The target was a rhamnogalacturonan lyase domain-containing protein from Bacteroidales.

Target sequence: MDIGPDGYFKFKYLMDGNYIVFAYNKYPNGYEEAVFDTVYVHKGKNATTKDIYIHEGKMFGKSFIKGTILAEYYDKNVLIDSRPAVDQRVYIRKKGSTMPFDDVRAGTDGTFIFEKLAVGEYQIYGISETEDRVLYVRNITDVKVTEKETMTEISDPIIIRLRS

Starting minibinder: MDYTLEESREIARRMLKEAREEGDKELIIILNFDDFKRALEVFKELAKEFSEEIEEIVIDYDKERGRARLVIDINFN

Structure prediction before any mutation:
Amino acid sequence: MDIGPDGYFKFKYLMDGNYIVFAYNKYPNGYEEAVFDTVYVHKGKNATTKDIYIHEGKMFGKSFIKGTILAEYYDKNVLIDSRPAVDQRVYIRKKGSTMPFDDVRAGTDGTFIFEKLAVGEYQIYGISETEDRVLYVRNITDVKVTEKETMTEISDPIIIRLRS
Amino acid sequence: MDYTLEESREIARRMLKEAREEGDKELIIILNFDDFKRALEVFKELAKEFSEEIEEIVIDYDKERGRARLVIDINFN
Repeated sequence: MDIGPDGYFKFKYLMDGNYIVFAYNKYPNGYEEAVFDTVYVHKGKNATTKDIYIHEGKMFGKSFIKGTILAEYYDKNVLIDSRPAVDQRVYIRKKGSTMPFDDVRAGTDGTFIFEKLAVGEYQIYGISETEDRVLYVRNITDVKVTEKETMTEISDPIIIRLRS
Repeated sequence: MDYTLEESREIARRMLKEAREEGDKELIIILNFDDFKRALEVFKELAKEFSEEIEEIVIDYDKERGRARLVIDINFN
């Protein structure tokens, strides 16, 4: 399946034998058109509703989540340095989703802020990298925004493992 | 430089083993590819091999980096 100059494909495997195909229109200026779902069902199980809401829209609200992110550097499984993960991306997703809906870069002291959040339950994470350059996530922080127009602060830093 | 199918299998096996040994509740593996057709091949084979472990496997376009991105979400519950 070829991708046109402004398009791409998204596949989800949610259960035995089920595949879900998505096509997104991407314009040269970086805009993404509204989500178009193509459902591809294999025998065994039906496609799930999870694949219908990948880009239901940005979360709109007036609340914030603030936290810090630290990078740990290992040499042969020995921690050799730990410091603010300056300019690293921090990702946010709704609880129960696999894909994030937003990301921000950490500032000079490792501080990050997500804005315009509705009341809800979120999960926040950074991406770690193994010595052989495999990207992964193991530590996902649950955060609950309970009130409108508030700042929710994550008390513990998000920890990622990076290459030195 | 794109992962081969065999490299992708070895990565998934290793990281799943390590996550289990550490008692992790969830593992997400992210593989980026320049060649979308290669990403689709790996997607299909990993979905088949790890069908019992995978909660969700997604391939999409990482617009920031201009690459295909395979995201493998594994839950150990």

All structures and binding outcomes below were estimated computationally, and none was measured.

Round 1 introduced R14K, E22Y, L27D and K63D into the starting binder. Arg14 had formed a salt bridge with target Asp132, Leu27 and, faintly, Glu22 had touched target Arg138, and Lys63 had lacked a regular partner. Scoring placed the variant's predicted binding far below the start, which remained the running best. No reliable binding arrangement emerged, so the loss could not be traced to any one substitution.

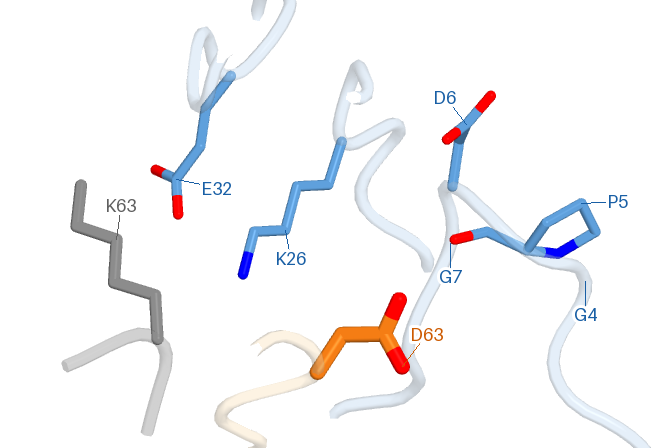
K63D is shown with the variant overlaid on the earlier pose, the old side chain gray, the new one orange and target residues, including Asp6, Lys26 and Glu32, blue. Each close-up shows one of several predicted models, with close polar atoms joined by dashes; the discussion ignores those that don't recur across predictions.

Round 2 combined L31F, F36K, V58R and D73N. Leu31 had grazed target Val134, and Phe36 had rested against target Phe9. On the binder's second and third strands, Val58 had touched target Lys10, Lys12 and Met99, and Asp73 had hydrogen-bonded to target Thr98. Predicted binding improved, and this became the running best. In the shifted pose, Phe31 and Lys36 had no lasting contacts, Arg58 lay against target Met99, and Asn73 and binder Glu55 met target Thr98. A better fit along this target loop may have helped, though no substitution could be credited alone.

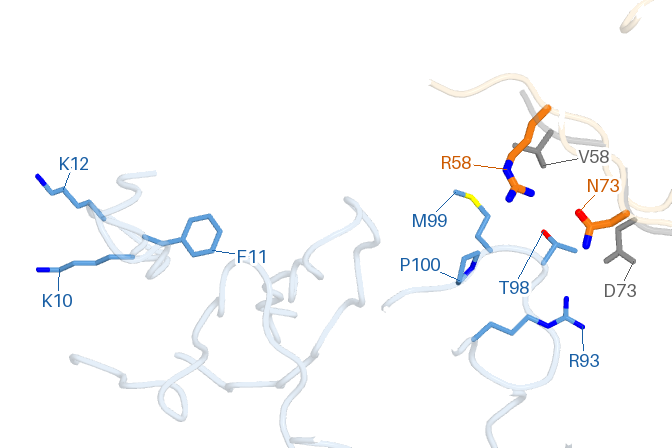
V58R and D73N are shown with target Lys12, Arg93, Thr98 and Met99.

Round 3 tested R14P, D24Q, E64Q and N73L. Arg14 had formed a salt bridge with target Asp132, Asp24 with target Arg138, and Glu64 with target Arg89 and Arg105, while Asn73 had touched target Thr98. The computed binding call was a loss. Gln24 and Leu73 stayed beside their partners, but all those salt bridges disappeared. Losing the charge pairs was a likely cause, and proline may also have disturbed the first helix.

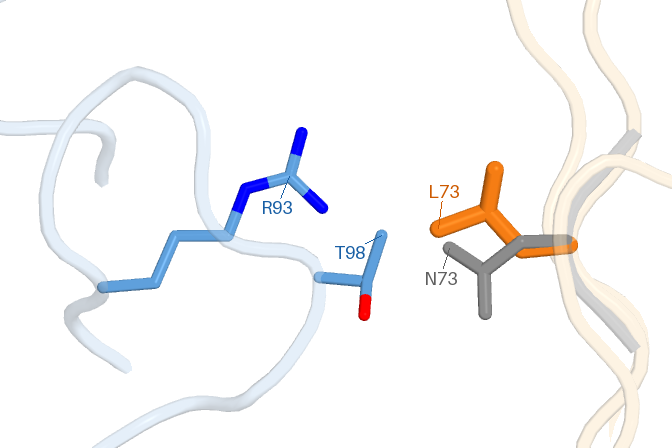
N73L is shown with target Arg93 and Thr98, the old binder overlaid on the new pose.

Round 4 made the single substitution R58I, where arginine had lain against target Met99. Binding was predicted to suffer. Isoleucine still touched that methionine, though the pose moved. The contacts did not explain the loss, but a short, branched side chain may have fitted less well than the long, flexible arginine.

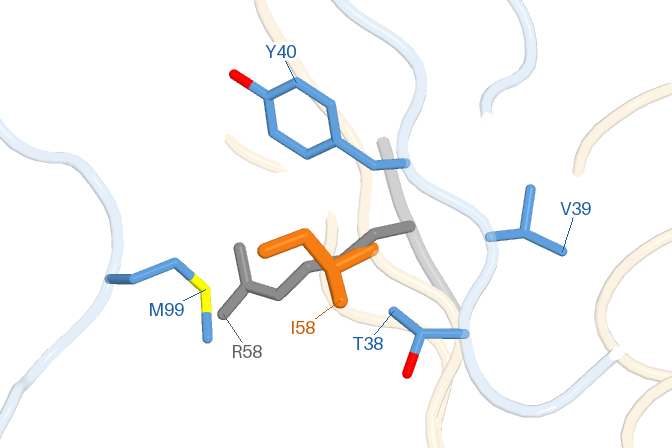
R58I is shown with target Val39, Tyr40 and Met99, the old binder overlaid on the new pose.

Round 5 brought together Y3I, D24Y, L27Y and R58K. Tyr3 had hydrogen-bonded to the backbone of target Asp132 and Arg133, Asp24 and Leu27 had met target Arg138, and Arg58 had met target Met99. The variant was expected to be less able to bind. Tyr27 spread across target residues 136 to 138 and Tyr24 hydrogen-bonded to target Asn139, but the salt bridge at 24 and the hydrogen bonds at 3 vanished. Lys58 only skimmed target Thr98 and Met99. The added aromatic contact apparently did not make up for these losses.

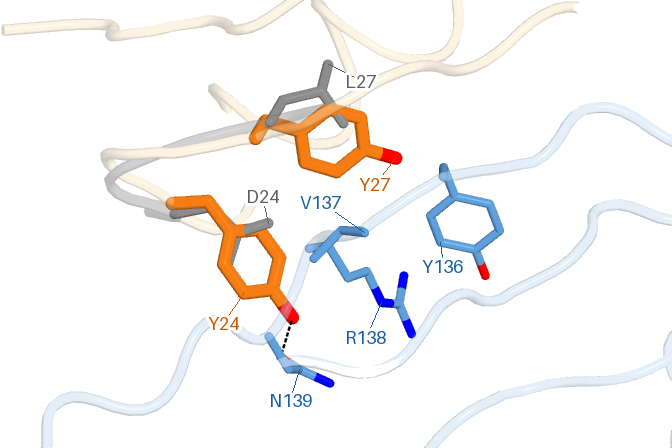
L27Y and D24Y are shown with target Tyr136, Val137, Arg138 and Asn139, the old binder overlaid on the new pose.

Round 6 shortened two acids with E22D and E56D. Glu22, in the first helix, had only brushed target Arg138, and Glu56, in the second strand, had hydrogen-bonded to target Thr98. Scoring placed predicted binding above the running best, and both substitutions were carried forward. Asp56 kept the hydrogen bond, while Asp22 formed a salt bridge with target Arg138 as the pose adjusted. That bridge was a plausible source of the gain, although the two changes were never separated.

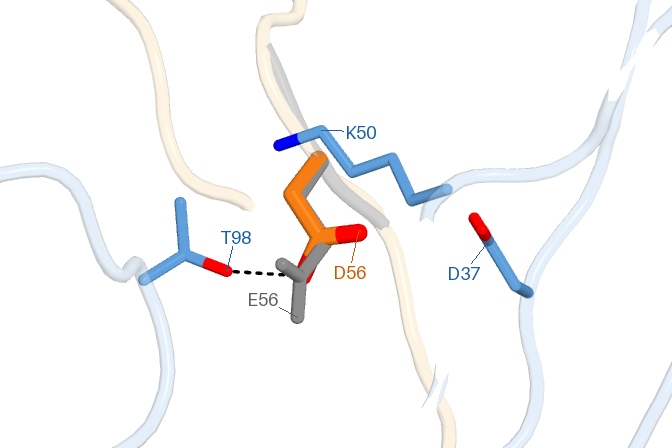
E56D is shown with target Asp37, Lys50 and Thr98, the old binder overlaid on the new pose.

Round 7 tried R58Y alone. Arg58 by now both touched target Met99 and hydrogen-bonded to the backbone of target Thr98. Predicted binding worsened sharply. Tyrosine kept the methionine contact but lost the hydrogen bond, and the binder shifted. Binder Glu64 regained salt bridges to target Arg89 and Arg105 without rescuing the design. A rigid ring seemed a poor replacement for arginine's flexible stem and polar tip.

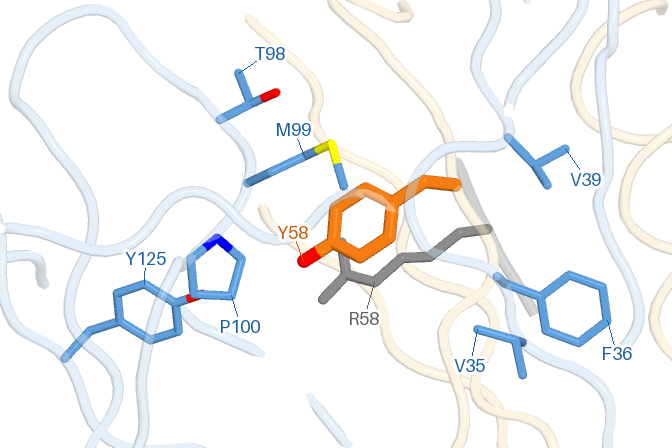
R58Y is shown with target Phe36, Thr98, Met99 and Pro100.

Round 8 made the loop substitution E64D, where glutamate in the running best had only just reached target Arg89. The computed binding call was a gain, and the variant became the running best. Asp64 nestled against target Arg89 and formed salt bridges with both it and Arg105. Binder Met15 also reached target Thr130 and binder Ile28 reached target Tyr125, although Tyr3 lost a hydrogen bond. Since glutamate had made the same bridges in other poses, the shorter acid probably helped through how it seated the binder as well as through its charge.

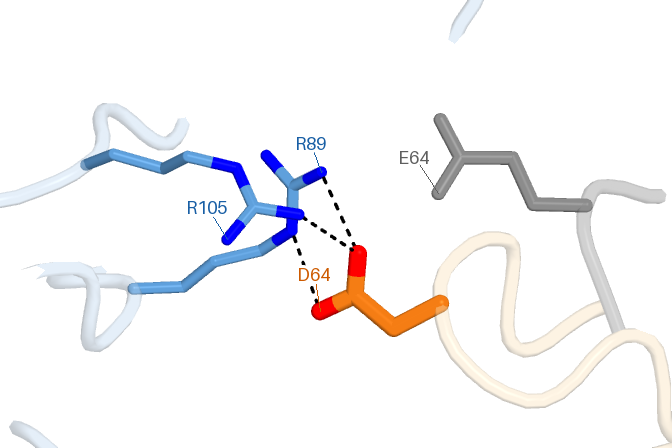
E64D is shown with target Arg89 and Arg105, the old binder overlaid on the new pose.

Round 9 combined D22Q, L27I, R58L and R65M. Asp22 and Leu27 had engaged target Arg138, Arg58 now lay against target Phe36 and Met99, and Arg65 had grazed target Leu135. Binding was predicted to suffer. Gln22 kept a hydrogen bond in place of the salt bridge, Ile27 left target Arg138, Leu58 retained only target Met99, and Met65 found no partner. The thinner contact at target Arg138 and Phe36 may have been responsible.

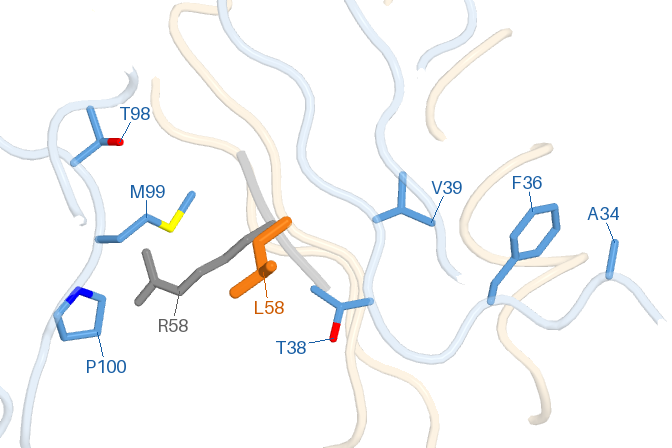
R58L is shown with target Phe36, Thr98 and Met99.

Round 10 tested I57M, a second-strand position in faint contact with target Phe36. The variant was expected to bind about as well as the running best and was not kept. Methionine only skimmed target Val35 and Phe36, suggesting that this side chain contributed little to the interface.

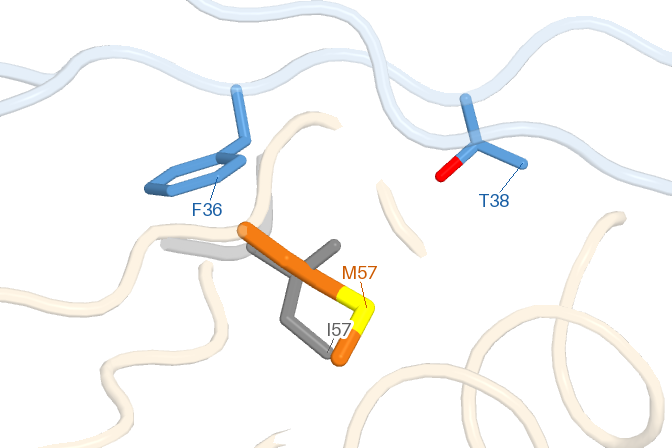
I57M is shown with target Phe36 and Thr38.

Round 11 introduced R38K, R58V, L70I and N73D. Arg38 and Leu70 had made no regular target contact, Arg58 had touched target Phe36 and Met99, and Asn73 had touched target Thr98. Scoring placed predicted binding far below the running best. Val58 met target Thr98 and Met99 but not Phe36, Asp73 formed a salt bridge with target Arg93, and positions 38 and 70 stayed unengaged. Binder Ile28 and Glu55 lost contacts with target Tyr125 and Thr98, so the new bridge may have come at the cost of the wider fit.

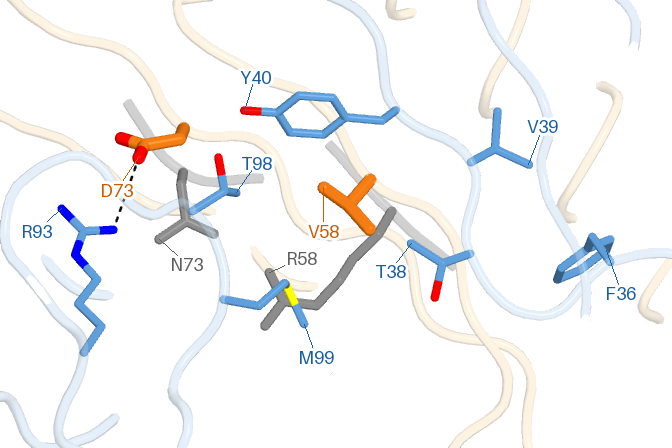
R58V and N73D are shown with target Phe36, Arg93, Thr98 and Met99.

Round 12 made D60T, at a second-strand residue with no lasting target contact. Predicted binding worsened. Threonine just brushed target Ala34, but the pose moved, breaking a salt bridge between binder Lys63 and target Asp103 and loosening binder Asp64 against target Arg89. Asp60 may therefore have helped indirectly, by positioning the loop that followed it.

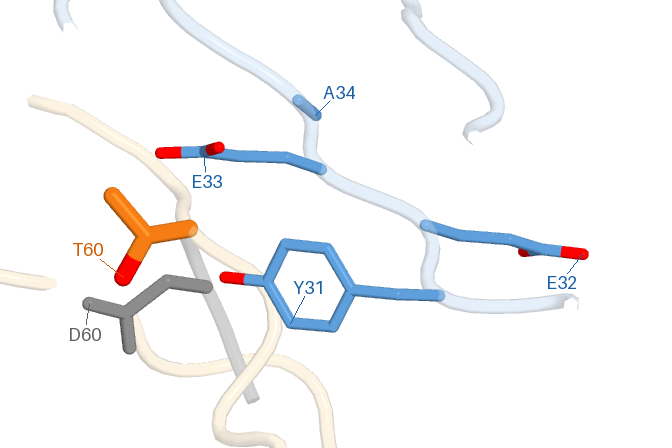
D60T is shown with target Glu32, Glu33 and Ala34.

Round 13 tested D24E, R58V, R69K and N73D. Asp24 had paired with target Arg138, Arg58 had touched target Phe36 and Met99, Arg69 had grazed target Tyr91, and Asn73 had met target Thr98. The computed binding call was a large loss. Glu24 preserved its salt bridge and Lys69 made no regular contact. Val58 and Asp73 behaved as in round 11, and binder Ile28 and Glu55 lost the same contacts. The repetition pointed to this pair, without separating its members.

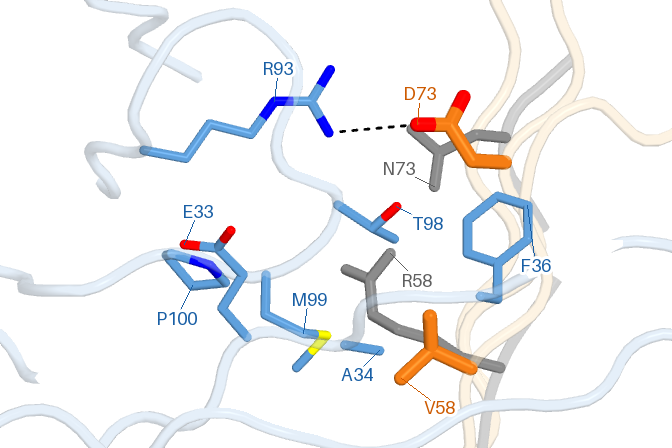
R58V and N73D are shown with target Phe36, Arg93, Thr98 and Met99.

Round 14 combined R14M, E18R, R58T and D64E. Arg14 had paired with target Asp132, Glu18 had brushed target Arg138, Arg58 had touched target Phe36 and Met99, and Asp64 had bridged target Arg89 and Arg105. Binding was predicted to suffer badly. The binder's placement was too uncertain to assign contacts. Removing the charge at 14, putting a positive charge near target Arg138 and undoing two earlier substitutions could each have contributed.

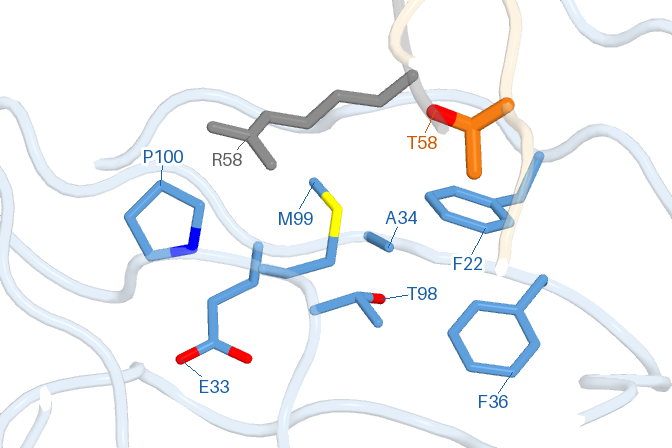
R58T is shown with target Phe36, Thr98 and Met99.

Round 15 paired M15L with D62N. Met15, in the first helix, had spanned target Thr130, Val134 and Tyr136, while Asp62 had lacked a regular partner. The variant was expected to be less able to bind. Leu15 reached only target Tyr136, Asn62 remained unengaged, and the bridge from binder Lys63 to target Asp103 broke. Leucine's shorter reach or a disturbed loop could have explained the result.

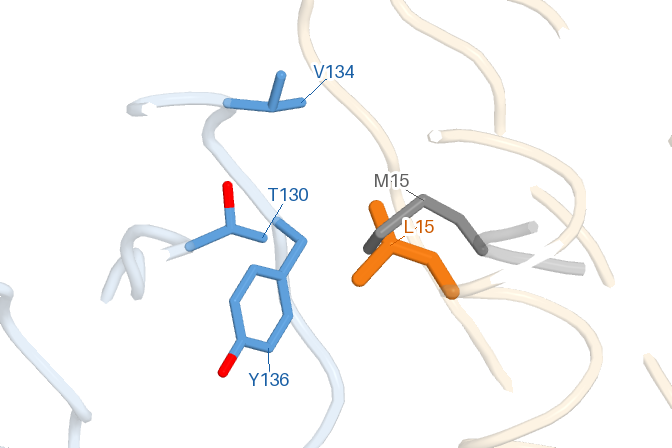
M15L is shown with target Thr130, Val134 and Tyr136.

Round 16 tested A19E and D64V. Ala19 had faintly touched target Arg138, and Asp64 had paired with target Arg89 and Arg105. Scoring placed predicted binding far below the running best. Glu19 gained a salt bridge with target Arg138, but binder Asp22 and Leu27 no longer lay snugly against it, and Val64 had no lasting contact. Leaving two target arginines without their acidic partner was a likely cause, perhaps compounded by crowding at Arg138.

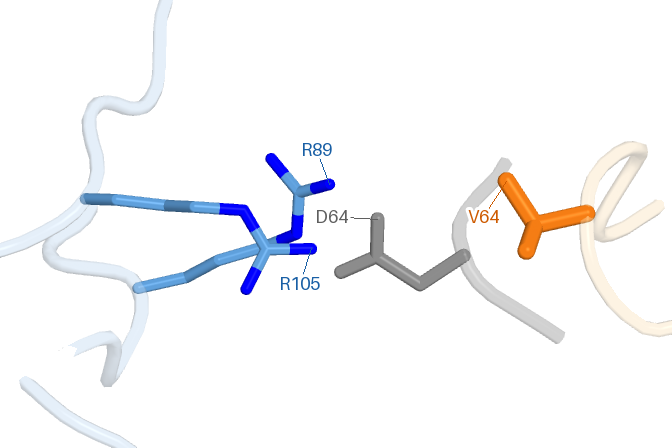
D64V is shown with target Arg89 and Arg105.

The overall best was the round 8 design, carrying E22D, L31F, F36K, E56D, V58R, E64D and D73N. Its interface was modelled with confidence, and it was predicted to bind far better than the start.

Final minibinder: MDYTLEESREIARRMLKEAREDGDKELIIIFNFDDKKRALEVFKELAKEFSEEIEDIRIDYDKDRGRARLVININFN

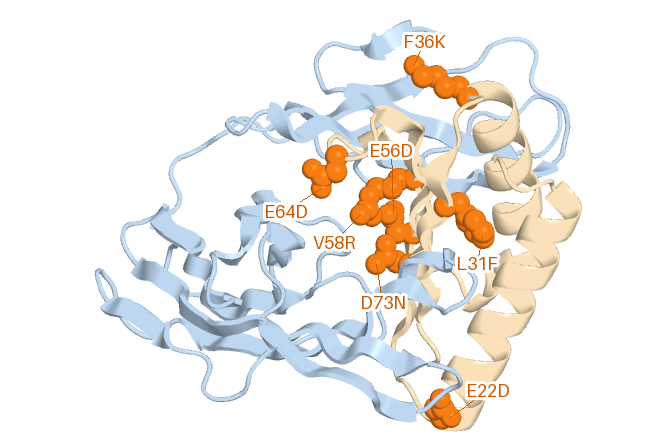
The whole final complex is shown with the target pale blue, the binder pale orange and side chains that differ from the start as orange spheres.

The predictions favored a binder that paired a strand with the target and surrounded it with matched charges. Binder Ile28 and Ile30 made backbone hydrogen bonds to target Val137 and Leu135, and their hydrophobic side chains also reached target Tyr125 and Ile127, though neither was varied. Binder Ile11 and the long Met15 covered the patch around target Val134. Acids suited the target's arginines, with Asp22 and Asp24 at Arg138, Glu26 at Arg93, and the short Asp64 between Arg89 and Arg105. Binder Arg14 and Lys63 answered target Asp132 and Asp103. Arginine was favored at 58, against target Phe36 and Met99, with Glu55, Asp56 and a neutral Asn73 around target Thr98.

The predictions argued against isoleucine or tyrosine at 58, and every other replacement for that arginine also appeared only in poorer variants. They likewise disfavored threonine at 60 and combinations that removed the charges at 14, 22, 24 or 64. An extra salt bridge, whether from Glu19 or Asp73, was not enough when existing contacts were lost along with it.